# Variants of a minibinder against a bacterial HEPN domain-containing protein

Target, a bacterial HEPN domain-containing protein: MTLPGVQQHASLAAGRWFELSLAEQLGNIGSEYERAWRWKRQGRQDYFEKAFARMLELLDLTLADRRWHNHRLKELTRLREQTCQEFNNEQRPGLSKYFLYFGILARSRA

Starting binder: MLTKEELIEEYREQAYLLIGRAIVAFKKGSEEAARKVFEEGVEEEFKDESELSEENKKILYNYFKKEYRKAVKEMKKYLN

A model of the two together, with the target as the first chain:
């Protein structure tokens, strides 16, 4: 059991993830990204660690998606590094708009 | 040999990734910064794809720019 909402993400991780578009994958990662920042700002270290771990699991599933093993992989690897650096250095959530863009794109492009 | 439509489809996700990076730069309160990030990203991409013809680069750039303008318009509601 993860923090609230993780049951949906476990189902996605089970294999349905590789049927999602890149925008849908990044939009879902963005949900965990926002959850992780929310818990971190509230000082809820245990909830933060679980949301952060889930976010990384989804990022790693996206990196494992063979559809992106081309000229896109370098950018996705960079994204994972930037996301980790943001939390490790306690920088502001600079990627919120990045993930929001993909969430909007997923709904618009379906 | 790729058609124009096949070429655009091959690079659709790359366009989104480049634009996403540019959108982050809007946090600085300047559309100029976002445009610079976008243009530099496109040039970096075309360097890595040196086998693309100049005609294909023009087709992709026009597509990337069209998508960039749409994204900026949509995201302006969220930027200061």
């Amino acid at each position: 059991m993860t923090l609230p909402g993780v049951q949906q993400h476990a189902s996605l991780a089970a294999g349905r993830w590789f049927e999602l578009s890149l925008a849908e994958q990044l939009g879902n990662i963005g949900s965990e990204y926002e959850r992780a920042w929310r818990w971190k700002r509230q000082g809820r270290q245990d909830y933060f660690e679980k949301a952060f771990a889930r976010m990384l699991e989804l990022l790693d599933l996206t990196l494992a998606d063979r559809r992106w093993h081309n000229h896109r992989l370098k950018e996705l690897t960079r994204l994972r590094e930037q996301t980790c650096q943001e939390f490790n250095n306690e920088q502001r959530p600079g990627l919120s708009k990045y993930f929001l863009y993909f969430g909007i794109l997923a709904r618009s492009r379906a | 040999m790729l058609t124009k439509e096949e070429l655009i489809e091959e690079y659709r996700e790359q366009a989104y990734l480049l634009i996403g990076r540019a959108i982050v730069a809007f946090k600085k309160g300047s559309e100029e910064a976002a445009r610079k990030v976008f243009e530099e990203g496109v040039e970096e991409e075309f360097k890595d794809e040196s086998e693309l013809s100049e005609e294909n680069k023009k087709i992709l750039y026009n597509y990337f720019k069209k998508e960039y303008r749409k994204a900026v318009k949509e995201m302006k509601k969220y930027l200061n």

All structures and binding effects here were computed rather than measured, and experiments might show otherwise.

## Trial 1. Glu13→Val/Glu45→Trp

Much weaker binding was computed for the binder replacements Glu13→Val/Glu45→Trp. In helix 1, Glu13 had rested against the target's Leu22, Trp68 and Arg72, forming a salt bridge with the arginine, whereas Glu45 in helix 2 only grazed target His71. The variant could not be placed reliably. Loss of the bridge was a plausible cause, although the replacements were not separated.

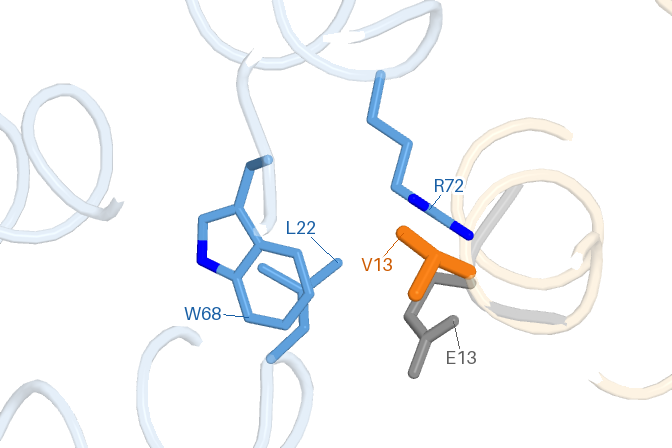
Glu13→Val on the parent's pose, with the old side chain gray, the new one orange, and target Leu22, Trp68 and Arg72 blue. Only one of the repeated predictions is pictured each time, with dashes for its possible hydrogen bonds; a bond that most other predictions lack is treated as absent in the text.

## Trial 2. Leu17→Ala/Glu67→Tyr

The Leu17→Ala/Glu67→Tyr variant was predicted to bind far less strongly than the parent sequence. Leu17 in helix 1 had lain against target Leu22, Arg72 and Glu75, and Glu67 in helix 3 had paired with target Arg109. No dependable complex emerged. Alanine probably left a cavity, and tyrosine lacked the charge for a salt bridge.

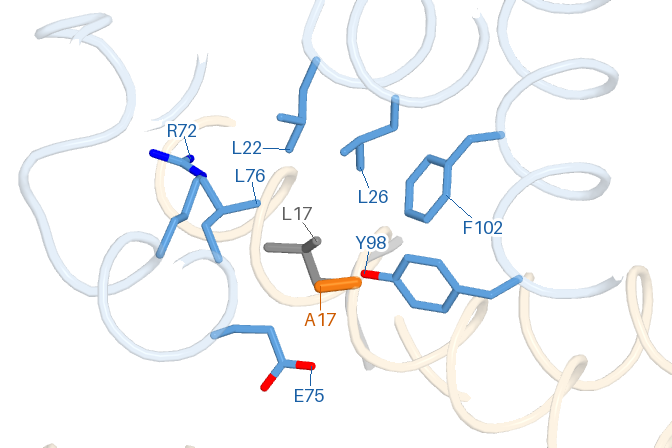
Leu17→Ala on the parent's pose, among target Leu22, Arg72, Glu75 and Phe102.

## Trial 3. Glu49→Lys/Lys70→Met

Following Glu49→Lys/Lys70→Met, the modelled complex was far less stable, and its geometry uncertain. The binder's loop residue Glu49 had scarcely reached target His71, and Lys70 in helix 3 had stood near the like charge of target Arg109. Removing that repulsion might have helped, so these contacts did not explain the loss.

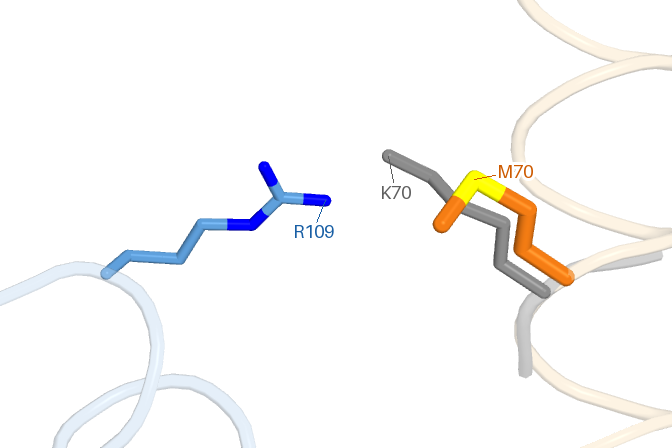
Lys70→Met on the parent's pose, near target Arg109.

## Trial 4. Gln14→Trp/Gly20→Phe

Predicted affinity fell sharply for Gln14→Trp/Gly20→Phe, both in helix 1. Gln14 had leaned on target His71, while Gly20 lay just within reach of target Tyr98 and Tyr101. Either large ring may have kept the helix from seating, but there was no reliable structure to show this.

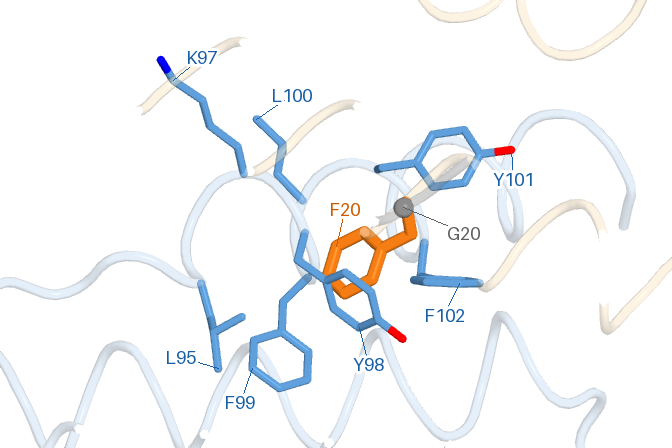
Gly20→Phe on the parent's pose, facing target Tyr98, Tyr101 and Phe102.

## Trial 5. Glu10→Ser/Met75→Glu

The Glu10→Ser/Met75→Glu variant was expected to lose much of its affinity. Glu10 in helix 1 had made a backbone hydrogen bond with target Arg72, and Met75 in helix 3 had contacted target Lys97, Leu100 and Tyr101. The variant found no convincing position, perhaps because a carboxylate was costly to desolvate against that largely nonpolar patch.

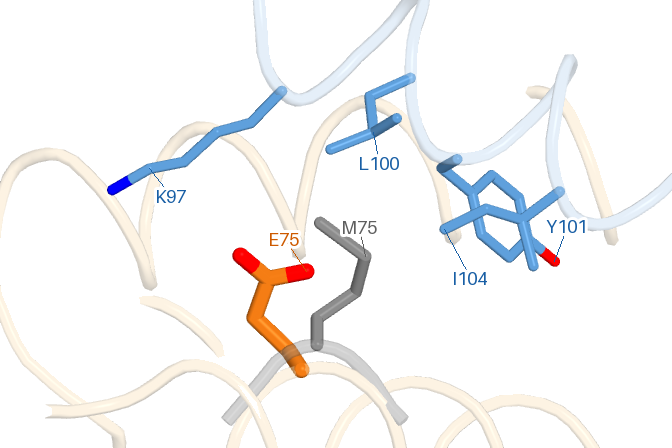
Met75→Glu on the parent's pose, beside target Lys97, Leu100, Tyr101 and Ile104.

## Trial 6. Glu13→Phe

For Glu13→Phe alone, the computation gave much weaker binding and no trustworthy arrangement of the partners. Phenylalanine offered hydrophobic surface to target Leu22 and Trp68 but could not replace the salt bridge to target Arg72. The site appeared to prefer glutamate's charge, its slender shape, or both.

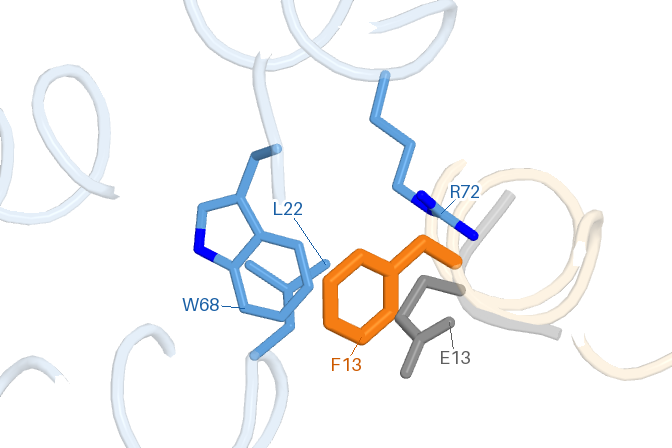
Glu13→Phe on the parent's pose, with target Leu22, Trp68 and Arg72.

## Trial 7. Gly20→Ala/Lys27→Ala

The Gly20→Ala/Lys27→Ala variant was predicted to bind more strongly than the parent sequence, until then the starting binder, and succeeded it. In helix 1, Ala20 nestled against target Tyr98, Tyr101 and Phe102, where glycine had made only marginal contact. Ala27 met target Lys97, whereas lysine had lacked a steady partner, and binder Glu45 settled against target His71.

A methyl group plausibly filled a space too small for the phenylalanine of trial 4, and alanine also favors a helix more than glycine does. Removing a positive charge near target Lys97 may have contributed too.

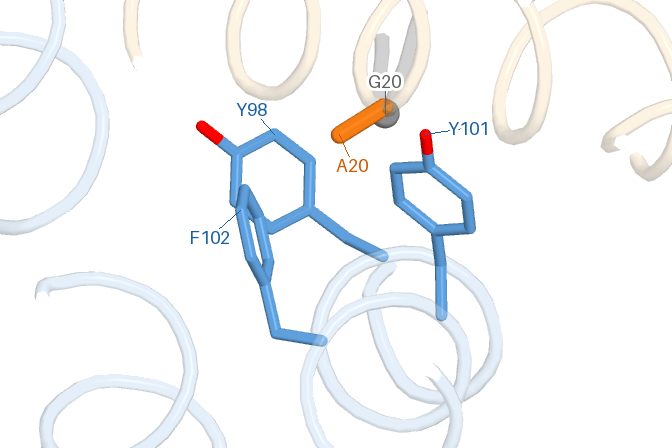
Gly20→Ala beside target Tyr98, Tyr101 and Phe102.

## Trial 8. Tyr16→Ile/Ile19→Trp

After Tyr16→Ile/Ile19→Trp, the predicted complex was much less stable. In helix 1, Tyr16 had covered target Tyr101, Phe102 and Leu105, with Ile19 also touching Tyr101. The binder's placement became uncertain. Removing a ring at one position and adding one a turn away probably spoiled the fit, although both new side chains were hydrophobic.

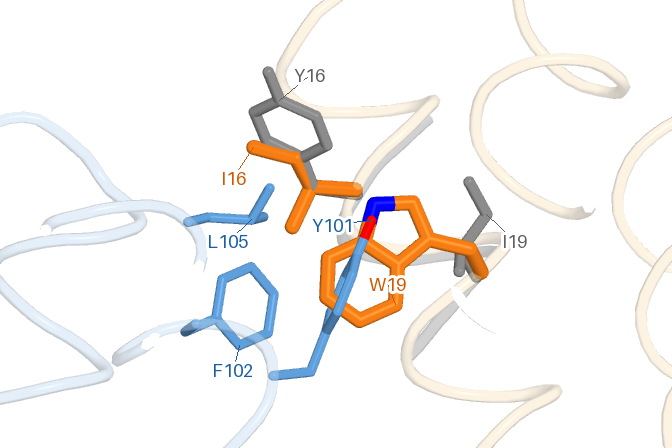
Tyr16→Ile/Ile19→Trp on the parent's pose, with target Tyr101, Phe102 and Leu105.

## Trial 9. Glu13→Gly/Leu79→Ala

Predicted affinity dropped steeply with Glu13→Gly/Leu79→Ala, and no clear binding mode remained. Glu13 had contacted target Leu22, Trp68 and Arg72, while Leu79, at the end of helix 3, had touched target Lys97. Glycine removed the first side chain entirely and may also have loosened helix 1.

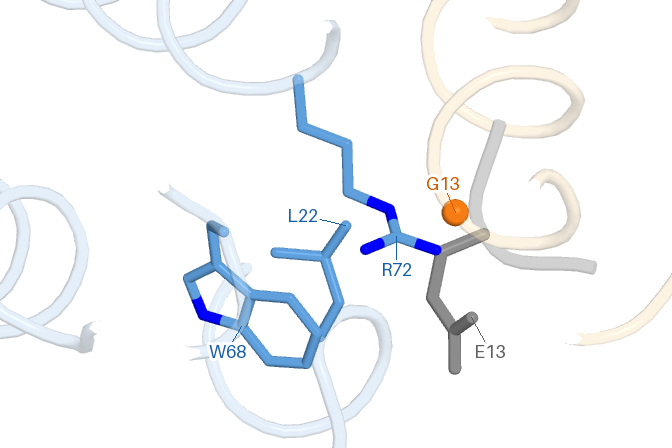
Glu13→Gly with target Leu22, Trp68 and Arg72.

## Trial 10. Glu74→Asp/Tyr78→Ser

The Glu74→Asp/Tyr78→Ser variant was expected to suffer a large loss of affinity. In helix 3, Glu74 had merely brushed target Ile104, but Tyr78 had spanned target Lys97, Leu100 and Ile104. Loss of the ring seemed the likelier cause, though the variant yielded no reliable structure.

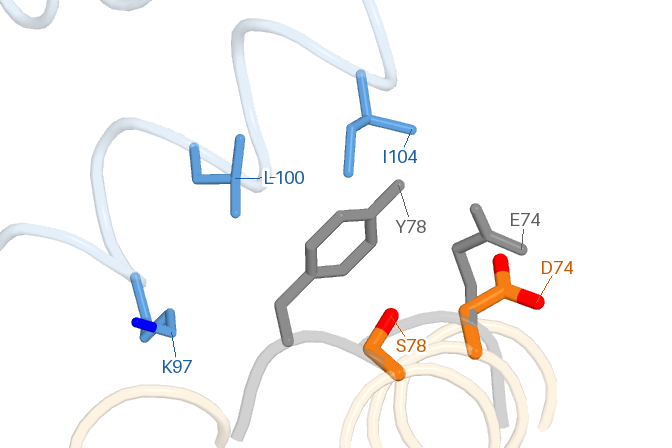
Glu74→Asp/Tyr78→Ser on the parent's pose, near target Lys97, Leu100 and Ile104.

## Trial 11. Leu17→Phe

Tighter binding was computed for Leu17→Phe, which was carried forward. Phenylalanine kept leucine's contacts with target Leu22, Arg72 and Glu75 and extended to Leu76 and Phe102, apparently filling a hydrophobic pocket more completely. Nearby, binder Arg21 shifted its packing from target Glu75 to Arg78 and Tyr98 and gained a hydrogen bond to target Gln82. Binder Gln14 and Glu45 lost their packing against target Arg72 and His71, respectively.

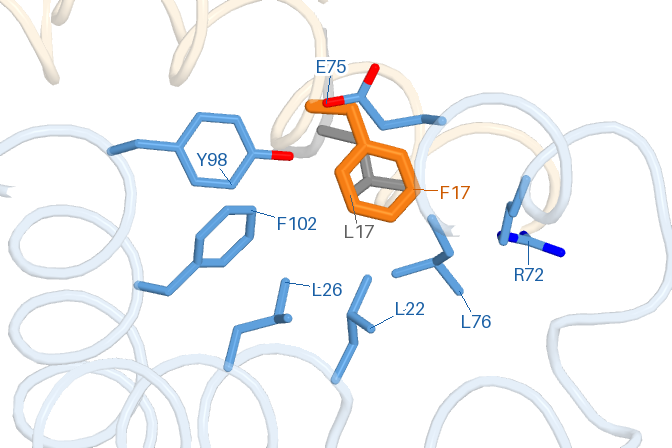
Leu17→Phe among target Leu22, Arg72, Glu75, Leu76 and Phe102.

## Trial 12. Glu45→Leu/Glu67→Arg

The Glu45→Leu/Glu67→Arg variant was modelled as binding more strongly than the parent sequence and took its place. Neither new side chain, in helices 2 and 3, contacted the target steadily, so the effect was presumably indirect. Binder Glu10 gained a hydrogen bond to target His71 and a salt bridge to target Arg72, and binder Gln14 bonded to the His71 backbone. These gains may have outweighed some packing lost by binder Arg21, Ala71 and Met75.

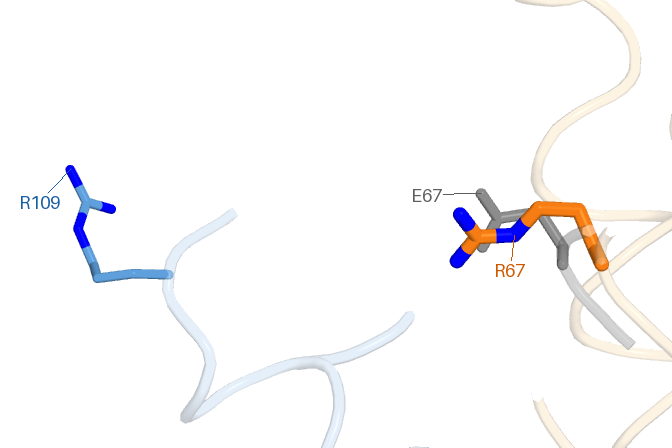
Glu67→Arg with target Arg109.

## Trial 13. Tyr11→Ser/Ile23→Trp

Following Tyr11→Ser/Ile23→Trp in helix 1, the computed complex was far less stable. Serine gave up tyrosine's contact with target His71, and neighboring binder Glu10 lost its hydrogen bonds to His71 and its bridge to target Arg72. Trp23 touched target Lys97 and Tyr101, as isoleucine had. The damage thus seemed centered on His71, although tryptophan's bulk could have contributed.

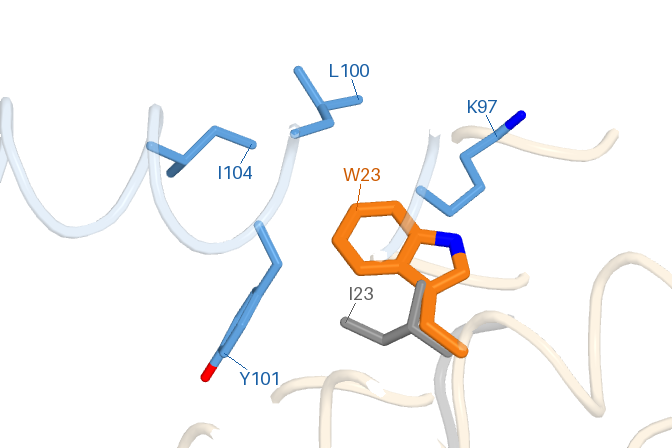
Ile23→Trp beside target Lys97, Leu100, Tyr101 and Ile104.

## Trial 14. Gln14→Arg

Predicted affinity went down greatly for Gln14→Arg. Arginine still touched and hydrogen-bonded to target His71, but glutamine's bond to its backbone disappeared, as did hydrogen bonds from binder Glu10 to target His71 and Arg72. A new contact between binder Tyr78 and target Ile104 did not compensate. A compact, neutral amide apparently suited this basic region better than a long cation.

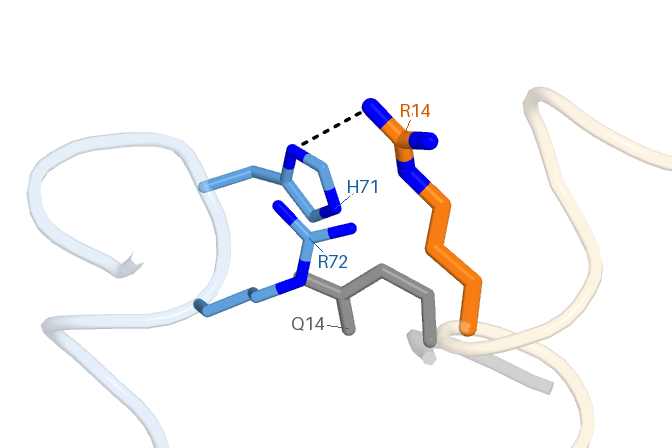
Gln14→Arg with target His71 and Arg72.

## Trial 15. Phe17→Tyr/Leu79→Asp

The Phe17→Tyr/Leu79→Asp variant was expected to lose a great deal of affinity and could not be positioned with confidence. Tyrosine would have brought a hydroxyl into the pocket lined by target Leu22, Leu76 and Phe102, a likely penalty. Aspartate also removed the nonpolar side chain that had rested on target Lys97.

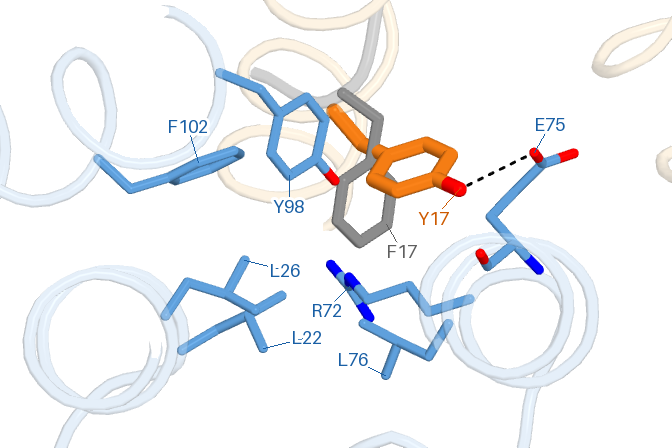
Phe17→Tyr on the parent's pose, among target Leu22, Leu26, Leu76 and Phe102.

## Trial 16. Glu44→His/Glu49→Val

Essentially unaltered binding was computed for Glu44→His/Glu49→Val, and the parent sequence was retained. His44 in helix 2 lost glutamate's salt bridges to target Lys74 and Arg78, and Val49 in the loop only skimmed target His71, where glutamate had packed. These interactions seemed to add little, as is common for ion pairs that compete with water.

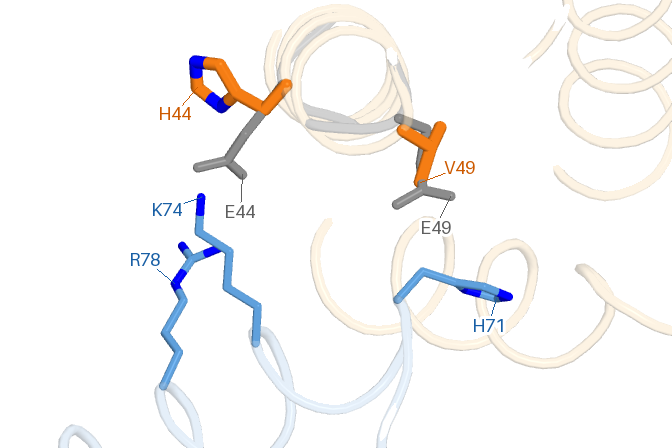
Glu44→His/Glu49→Val with target His71, Lys74 and Arg78.

## Trial 17. Leu79→Gln

The Leu79→Gln variant was predicted to bind about as strongly as the parent sequence and was not adopted. Leucine's contact with target Lys97 vanished at little apparent cost. This pointed toward Gly13 and Tyr17 as the main liabilities in trials 9 and 15, although alanine and aspartate at position 79 were never tested alone.

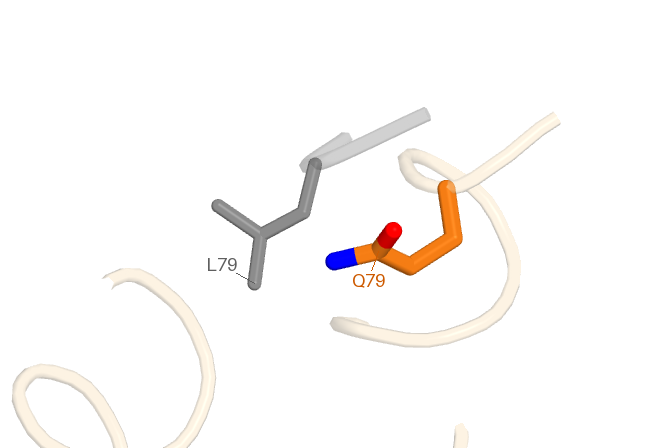
Leu79→Gln, with the parent binder laid onto the variant's pose.

## What the target wants from a binder

The best design came from trial 12 and carried Leu17→Phe/Gly20→Ala/Lys27→Ala/Glu45→Leu/Glu67→Arg. Its interface was confidently modelled, and its predicted binding far exceeded that of the start.

Final binder: MLTKEELIEEYREQAYFLIARAIVAFAKGSEEAARKVFEEGVEELFKDESELSEENKKILYNYFKKRYRKAVKEMKKYLN

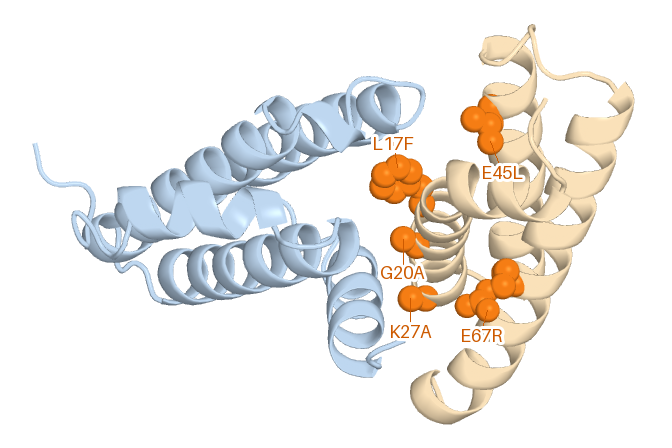
The final complex, with the target pale blue, the binder pale orange and side chains differing from the start as orange spheres.

The predictions favored an interface carried by binder helix 1. At its polar end, they favored glutamates at 10 and 13 beside target Arg72, with an aromatic ring at 11 and a neutral amide at 14 against target His71. Farther along, they favored a nonpolar ring at 17 reaching target Leu76 and Phe102, and a close fit of binder Tyr16, Ile19, Ala20, Ile23 and Ala27 over the target surface from Lys97 to Leu105. Of these preferences, only those at 13, 14 and 17 rested on single replacements.

The predictions disfavored replacing Glu13 or putting arginine at 14. Paired replacements also argued against a cavity or hydroxyl at 17, bulky rings at 19, 20 or 23, and acidic or small polar substitutes for Met75 and Tyr78, respectively. The binder's contacts at 44, 49 and 79 appeared largely dispensable.